Designing an antibody Fv against a bacterial polymer-forming cytoskeletal protein

The target is a bacterial polymer-forming cytoskeletal protein, or possibly one domain of it: MQPSIGPESQKFSLFGKGSKIKGTFYLKGVTRLSSIVEGEIIMEDDEDLSIEREGEVKGLIKCFNLNIYGKLEGEIEARGKVTIYPSATFLGKINAQSISIHPGAQINMEGHTLL

The starting Fv, with each chain numbered sequentially: VH: EVQLVQSGAEVKKPGSSVKVSCKASGGTFGTYFTNWVRQAPGQGLEWMGGILANAGITNYAQKFQGRVTITADESTSTAYMELSSLRSEDTAVYFCARNDVSYKEIKIIWGQGTMVTVSS VL: QSVLTQPPSASGTPGLRVTISCSGSSSNIGRNFVNWYQHLPGTAPKLLIHSNNYRPSGVPDRFSGSKSGTSASLAISGLQSEDEADYYCAANDNKLWANVFGGGTKLTVL

Here is the predicted structure of the unmutated complex.
Amino acid sequence: MQPSIGPESQKFSLFGKGSKIKGTFYLKGVTRLSSIVEGEIIMEDDEDLSIEREGEVKGLIKCFNLNIYGKLEGEIEARGKVTIYPSATFLGKINAQSISIHPGAQINMEGHTLL
Amino acid sequence: EVQLVQSGAEVKKPGSSVKVSCKASGGTFGTYFTNWVRQAPGQGLEWMGGILANAGITNYAQKFQGRVTITADESTSTAYMELSSLRSEDTAVYFCARNDVSYKEIKIIWGQGTMVTVSS
Amino acid sequence: QSVLTQPPSASGTPGLRVTISCSGSSSNIGRNFVNWYQHLPGTAPKLLIHSNNYRPSGVPDRFSGSKSGTSASLAISGLQSEDEADYYCAANDNKLWANVFGGGTKLTVL
């Protein structure tokens, strides 16, 4: 009998396309959001958070690293790097250690890095 | 490995302007926020402002609003800080600094500093 | 005039522990991350602690950071003579929309 090698052997969170959820979410593990989220997303570890192309978030994100491919409206408080990719739309404020914006992103934002 | 290299020391008269450059080498430029910080003799560190070149975003500390202009040239990977209406209290070492994050490691890369002396 | 308040000086005995305080407000330390710097004359500042309590690689584990409410603290255990330096806290301030530094603490090792 061979051991199972599947998603359950890895720590991660996946919020699938087509879902709409509202609330405050305390998450661990690498997290990918393809859903519509209204509220607060709070990463309780230093794993990467990604808003995928189909994902939309309105509210507050607290995390280490954040990758934005989809839509975000609100505030970001990141201990690490926020990367805004060409497909992304961002409206709001960023407090982060580092901010990287790729050409093509649609942005209307205020941003600071913490020295 | 990114390095920030600043322009050389300057001696200026009160009422004039100074423009300090900060060239990034060994990496990308316009997608990273470049900050300006100064330290007057016997004083602490003081943030002046910063620029994110490819988004056209600048931020200025309120104390310097109206006297400081921060710009960038992406073709030369260089940020600039210009301080006008200089006073003797503007005598300081001026640093540029930028954040870099890799593999959950945070680095803040500082330029070597530029001494600006304002004397009559 | 610093937005964040630090004692202007501190002293400690080799081998013992010293703490350096940093007092702010709800618009800065109360909601934003705190960084700590060591600054030696003639050099650029060196990052000791980021994100309240994270230590970059290459920083000895005797340096630690903490945050409670609107205040932050840098602790140095096993104090050594080379720790004699200026120390600064830093945070973003959402009201001023700025990076703010503490006034600095000159640490003397006795």

All structures and binding effects here come from computation, and none has been measured.

The first design sets heavy-chain Lys104Pro + light-chain Asn92Glu against the starting Fv, and the predicted advantage goes to the starting Fv by a wide margin. Lys104 forms a salt bridge with target Glu47, hydrogen-bonds to the backbone of Asp46, and lies against Asp46 and Phe64. Asn92 hydrogen-bonds to target Asn95 and touches His112 and Leu114. The variant cannot be placed reliably on the target, so its contacts are unknown. Proline removes a charge and constrains the loop, while glutamate brings a charge to a close-fitting polar site. Either could be responsible.

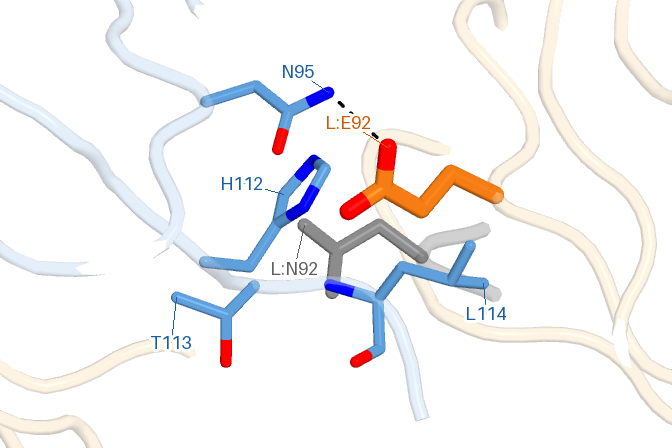
Light-chain Asn92Glu, with the old side chain in gray, the new one in orange, and target Asn95, His112, Thr113 and Leu114 in blue. Each close-up shows one of several predicted models, with close polar atoms joined by dashes; the text goes by what most predictions agree on, which may be fewer bonds.

I'd call heavy-chain Phe33Tyr a large loss for predicted binding. Phe33, in CDR-H1, rests against target Gly111 and Thr113, and the tyrosine variant has no dependable bound structure. The only addition is a hydroxyl, so a reasonable inference is that the ring tip has no room or no partner for a polar group.

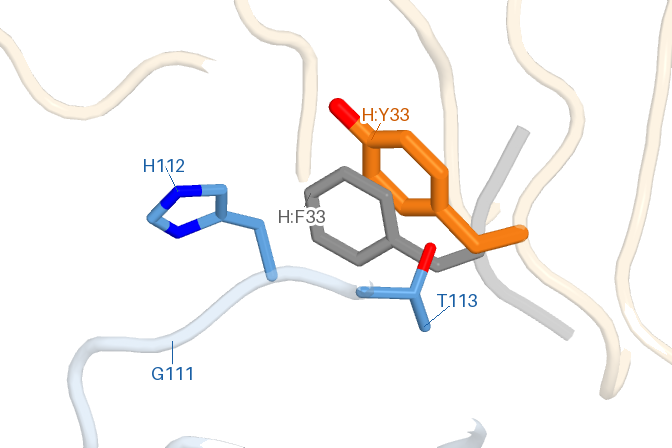
Heavy-chain Phe33Tyr with target Gly111, His112 and Thr113.

Light-chain Asn35Ala, applied to the starting Fv, yields a binder predicted to be looser. This CDR-L1 asparagine meets the end of the target chain, touching Leu114 and Leu115 and hydrogen-bonding to the Leu115 backbone. The variant's placement is uncertain, but alanine has no amide to make that bond and probably leaves a gap.

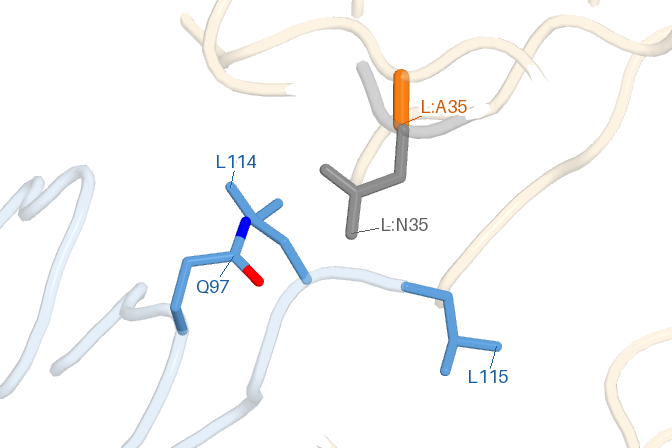
Light-chain Asn35Ala with target Gln97, Leu114 and Leu115.

With the starting Fv as the baseline, heavy-chain Asn59Leu sharply lowers predicted affinity. Asn59, in CDR-H2, hydrogen-bonds to the backbone of target Gly111. Leucine is similar in size but nonpolar, and no trustworthy complex emerges with it. Covering a backbone polar group without offering it a partner is generally costly, which may be the trouble here.

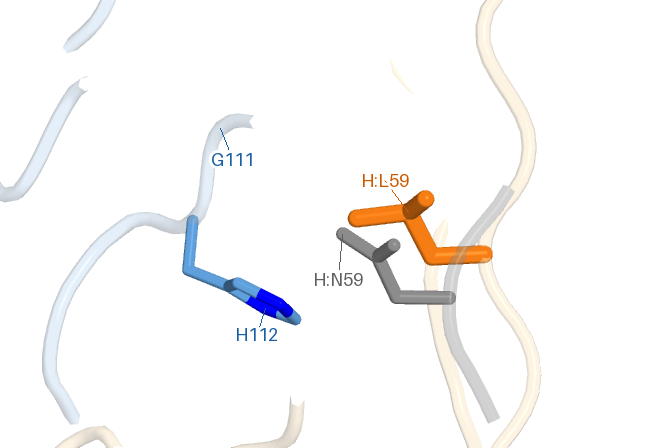
Heavy-chain Asn59Leu with target Gly111 and His112.

With light-chain Trp97Ser, the binder is predicted to hold the target less firmly. The CDR-L3 tryptophan spreads across target Lys93, Glu110, Gly111 and His112. Where the serine variant sits is unclear, but so small a side chain is unlikely to replace the broad face of an indole.

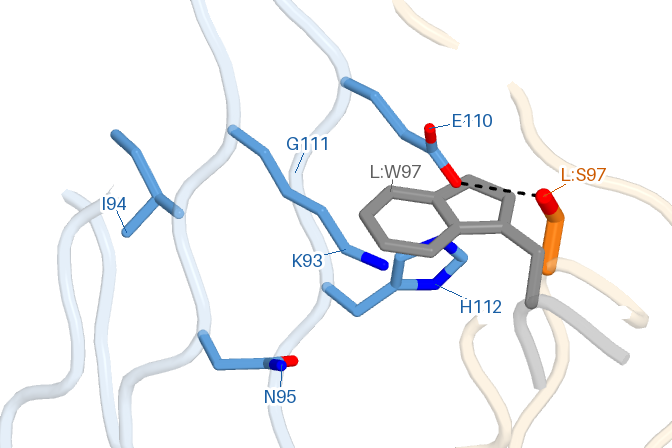
Light-chain Trp97Ser with target Lys93, Ile94, Asn95, Glu110, Gly111 and His112.

Heavy-chain Asn35Phe against the starting Fv gives a large predicted advantage to the starting Fv. This CDR-H1 asparagine hydrogen-bonds to target Thr113 and touches Leu115. The variant yields no reliable binding geometry. Phenylalanine cannot make the bond, and its ring probably crowds the space that the end of the target occupies.

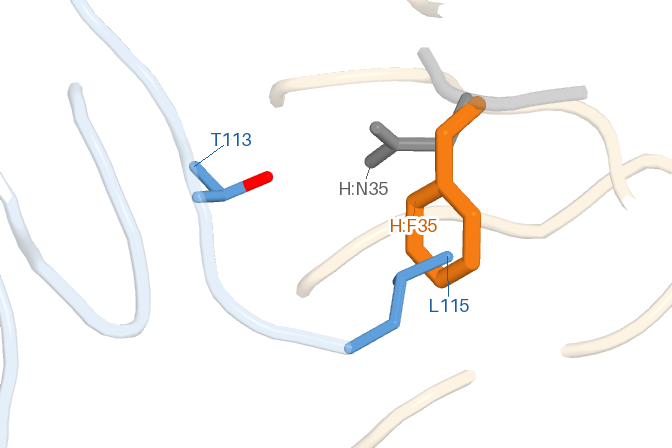
Heavy-chain Asn35Phe, laid onto the earlier design's pose, with target Thr113 and Leu115.

I'd call heavy-chain Asn99Gly a large gain for predicted binding, and this design becomes the incumbent. Asn99, in CDR-H3, touches target Gln97 and hydrogen-bonds to the backbones of Gln97 and Leu114, whereas glycine only grazes Gln97. Elsewhere, heavy-chain Tyr32 now meets Gln97 and light-chain Asn92 bonds to the Thr113 backbone. Heavy-chain Asn35 loses its bond to Thr113, Ile57 loosens from Met109, and Lys104 leaves Phe64. These exchanges do not obviously add up to a gain. Perhaps glycine relieves crowding or lets the loop settle differently, a reminder that a residue can form hydrogen bonds and still be a poor fit.

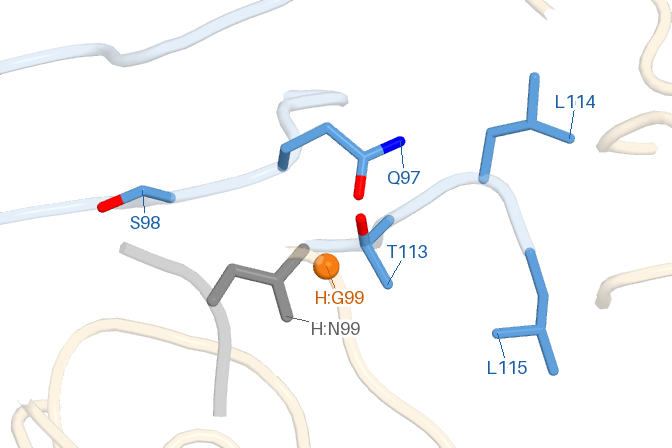
Heavy-chain Asn99Gly with target Gln97, Ser98, Thr113, Leu114 and Leu115.

Heavy-chain Ile106Trp, applied to the incumbent, yields a much looser binder in the prediction. Ile106, in CDR-H3, nestles among target Phe64, Arg79 and Gln97. Tryptophan keeps the latter two and adds a hydrogen bond to the Arg79 backbone, but gives up Phe64. Heavy-chain Lys104 regains Phe64, contacts around Leu115 reshuffle, and light-chain Asn92 loses its bond to Thr113. The large ring seems to disturb the fit by more than its new bond repays.

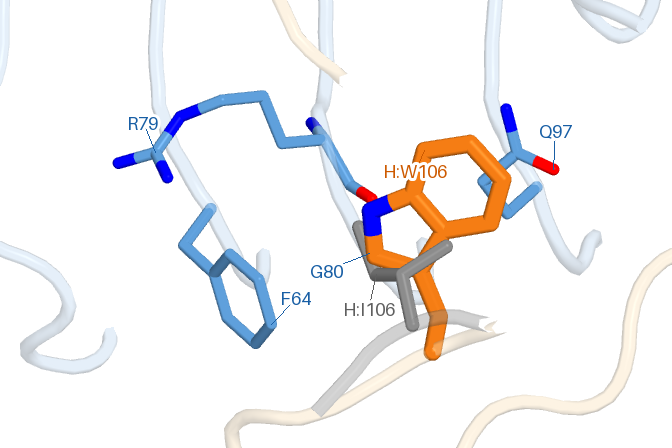
Heavy-chain Ile106Trp with target Phe64, Arg79, Gly80 and Gln97.

With the incumbent as the baseline, heavy-chain Val101Ser greatly lowers predicted affinity. The CDR-H3 valine sits against target Gly80, Lys81 and Gln97, while serine merely brushes Gly80, Gln97 and Ser98. Heavy-chain Ile57 recovers Met109, but Ala97 loses Leu115 and light-chain Asn92 again loses Thr113. Valine's branched, nonpolar shape likely fills a space that serine cannot. Even polar target residues offer carbon surfaces to pack against.

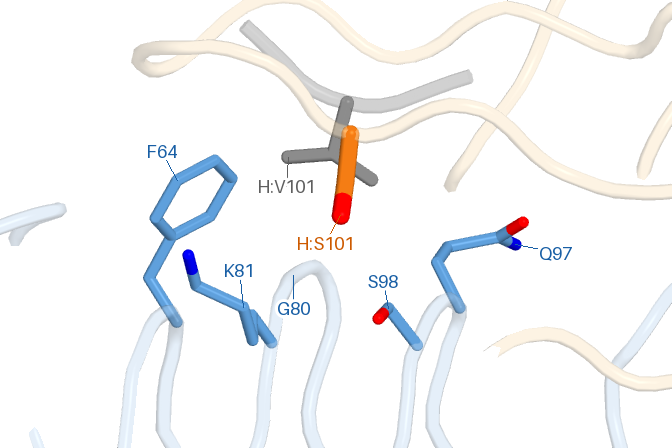
Heavy-chain Val101Ser with target Phe64, Gly80, Lys81, Gln97 and Ser98.

With heavy-chain Ile106Phe, the binder is expected to grip the target far less firmly. Isoleucine's contacts with target Phe64, Arg79 and Gln97 give way to a complex too uncertain to interpret. Taken with the tryptophan result, this suggests that the site suits a compact aliphatic side chain better than a rigid aromatic ring.

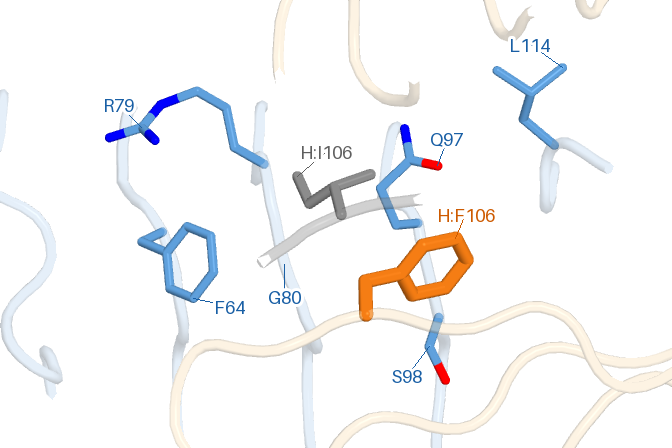
Heavy-chain Ile106Phe with target Phe64, Arg79, Gly80, Gln97, Ser98 and Leu114.

Light-chain Asn32His against the incumbent gives the predicted advantage to the variant, which is carried forward with Asn99Gly. In the incumbent, this CDR-L1 asparagine hardly reaches target Glu77. Histidine hydrogen-bonds to it, and the other contacts stay as they are. The likely explanation is that the imidazole presents a donor at a better distance and angle for the carboxylate.

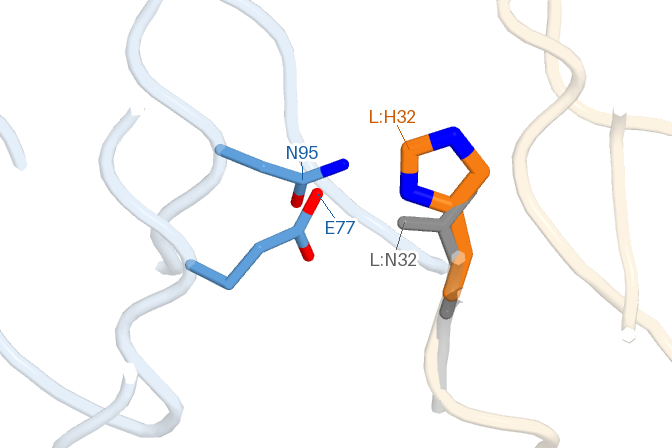
Light-chain Asn32His with target Glu77 and Asn95.

I'd call heavy-chain Lys104Arg + light-chain Asn99Asp neutral for predicted binding, so the incumbent stays. Arginine, like lysine, touches target Asp46 and forms the salt bridge with Glu47. In CDR-L3, Asn99 touches Leu115 and bonds to the backbones of Thr113 and Leu115. Aspartate keeps the Leu115 bond, drops the Thr113 bond and leans on Leu114 instead. Heavy-chain Val101 also reaches Phe64, and light-chain Asn92 bonds to His112. Both substitutions may be tolerated, although opposing effects could also cancel.

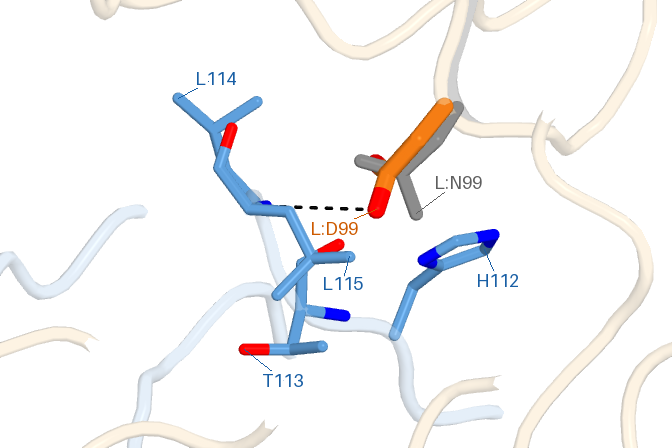
Light-chain Asn99Asp with target His112, Thr113, Leu114 and Leu115.

Heavy-chain Asn59Gly + heavy-chain Lys104Arg, applied to the incumbent, yields a binder predicted to be much looser. Glycine loses the bond to the target Gly111 backbone, and this time arginine holds neither Asp46 nor Glu47. Heavy-chain Ile57 and Ile106 pick up Met109 and Gln97 respectively, while Ala97 loses Leu115. Since Asn59Leu also fares badly and Arg104 appears in a neutral design, suspicion falls on position 59, but this pair cannot settle the matter.

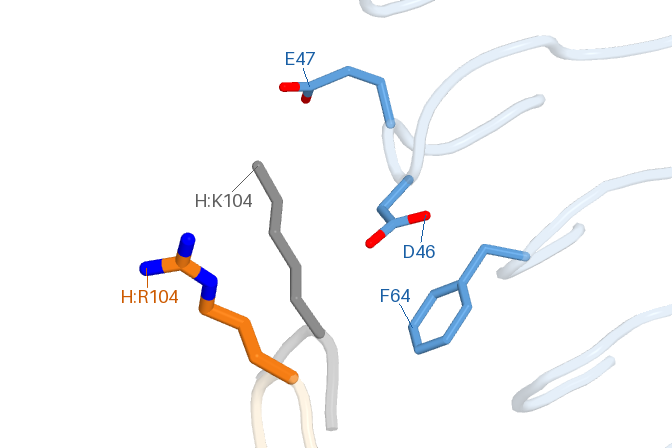
Heavy-chain Lys104Arg with target Asp46, Glu47 and Phe64.

With the incumbent as the baseline, heavy-chain Ile57Arg + light-chain Asn99Leu lowers predicted affinity steeply. In CDR-H2, Ile57 only skims target Met109 and Gly111, whereas arginine lies against Met109 and bonds to its backbone. Leucine at light-chain 99 still touches Leu115 but forfeits the bonds to the Thr113 and Leu115 backbones. Heavy-chain Thr31 gains a bond to Ser98, and Ile106 and Ile108 gain packing. However, heavy-chain Phe33 leaves Ile99 and Gly111, and Asn59 loses its Gly111 bond. The loosened hold on the target's final stretch plausibly explains the result, though the blame cannot be divided between the substitutions.

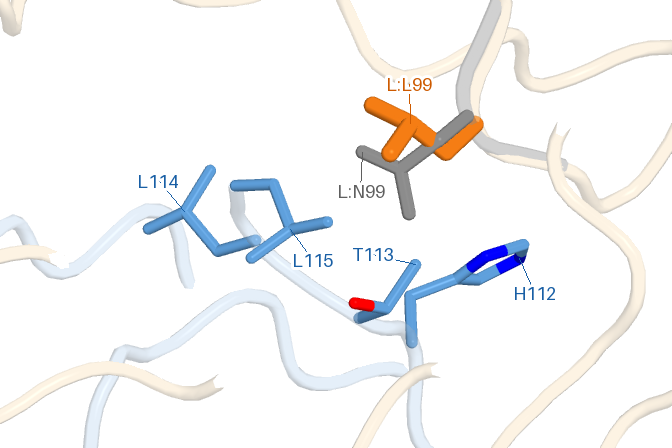
Light-chain Asn99Leu with target His112, Thr113, Leu114 and Leu115.

With heavy-chain Ser102Glu + light-chain Phe33Tyr, the binder is predicted to hold the target more firmly, and both substitutions are kept. Ser102, in CDR-H3, is at the fringe of target Phe64, and glutamate makes no lasting contact. In CDR-L1, Phe33 lies against Glu77 and Arg79, and tyrosine retains only Arg79. The new contacts are elsewhere: heavy-chain Val101 and Lys104 both meet Phe64, and Lys104 regains its bond to the Asp46 backbone. CDR-H3 may therefore be better seated, but the direct contacts do not explain the gain, and neither substitution can be credited alone.

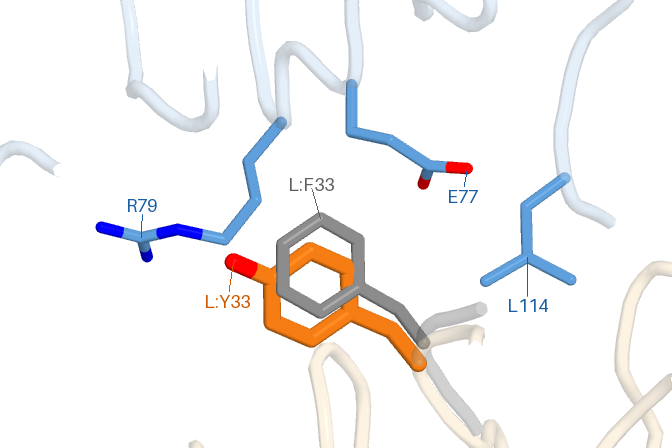
Light-chain Phe33Tyr with target Glu77, Arg79 and Leu114.

This design is the best overall, with a confidently modelled interface and predicted binding far stronger than the starting Fv's. It carries heavy-chain Asn99Gly + Ser102Glu and light-chain Asn32His + Phe33Tyr.

Its sequence is: VH: EVQLVQSGAEVKKPGSSVKVSCKASGGTFGTYFTNWVRQAPGQGLEWMGGILANAGITNYAQKFQGRVTITADESTSTAYMELSSLRSEDTAVYFCARGDVEYKEIKIIWGQGTMVTVSS VL: QSVLTQPPSASGTPGLRVTISCSGSSSNIGRHYVNWYQHLPGTAPKLLIHSNNYRPSGVPDRFSGSKSGTSASLAISGLQSEDEADYYCAANDNKLWANVFGGGTKLTVL

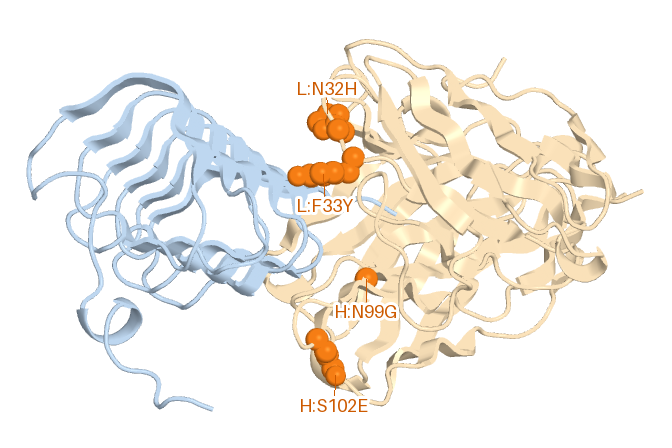
The whole final complex, with the target in pale blue, the binder in pale orange, and the side chains that differ from the start as orange spheres.

The predictions favor a binder that holds the target's final stretch, Gly111 to Leu115, with small polar side chains directed at its backbone and aromatic rings alongside. That means asparagine at heavy-chain 59 and light-chain 35, and probably at light-chain 92 and 99, though aspartate may serve at the latter. It also means phenylalanine at heavy-chain 33 and tryptophan at light-chain 97. Around target Phe64, Arg79 to Lys81 and Gln97, they favor compact branched residues, heavy-chain Val101 and Ile106, with glycine at heavy-chain 99. The acidic sites are best matched by a donor such as light-chain His32 for Glu77 and, apparently, a positive charge at heavy-chain 104 for Glu47. Heavy-chain Glu102 and light-chain Tyr33 are favored as a pair.

The predictions argue against aromatic bulk at heavy-chain 35 and 106, an added hydroxyl at heavy-chain 33, shrinking heavy-chain Val101 or light-chain Trp97 to serine, and stripping the amides that bond to the backbone of Gly111 and Leu115.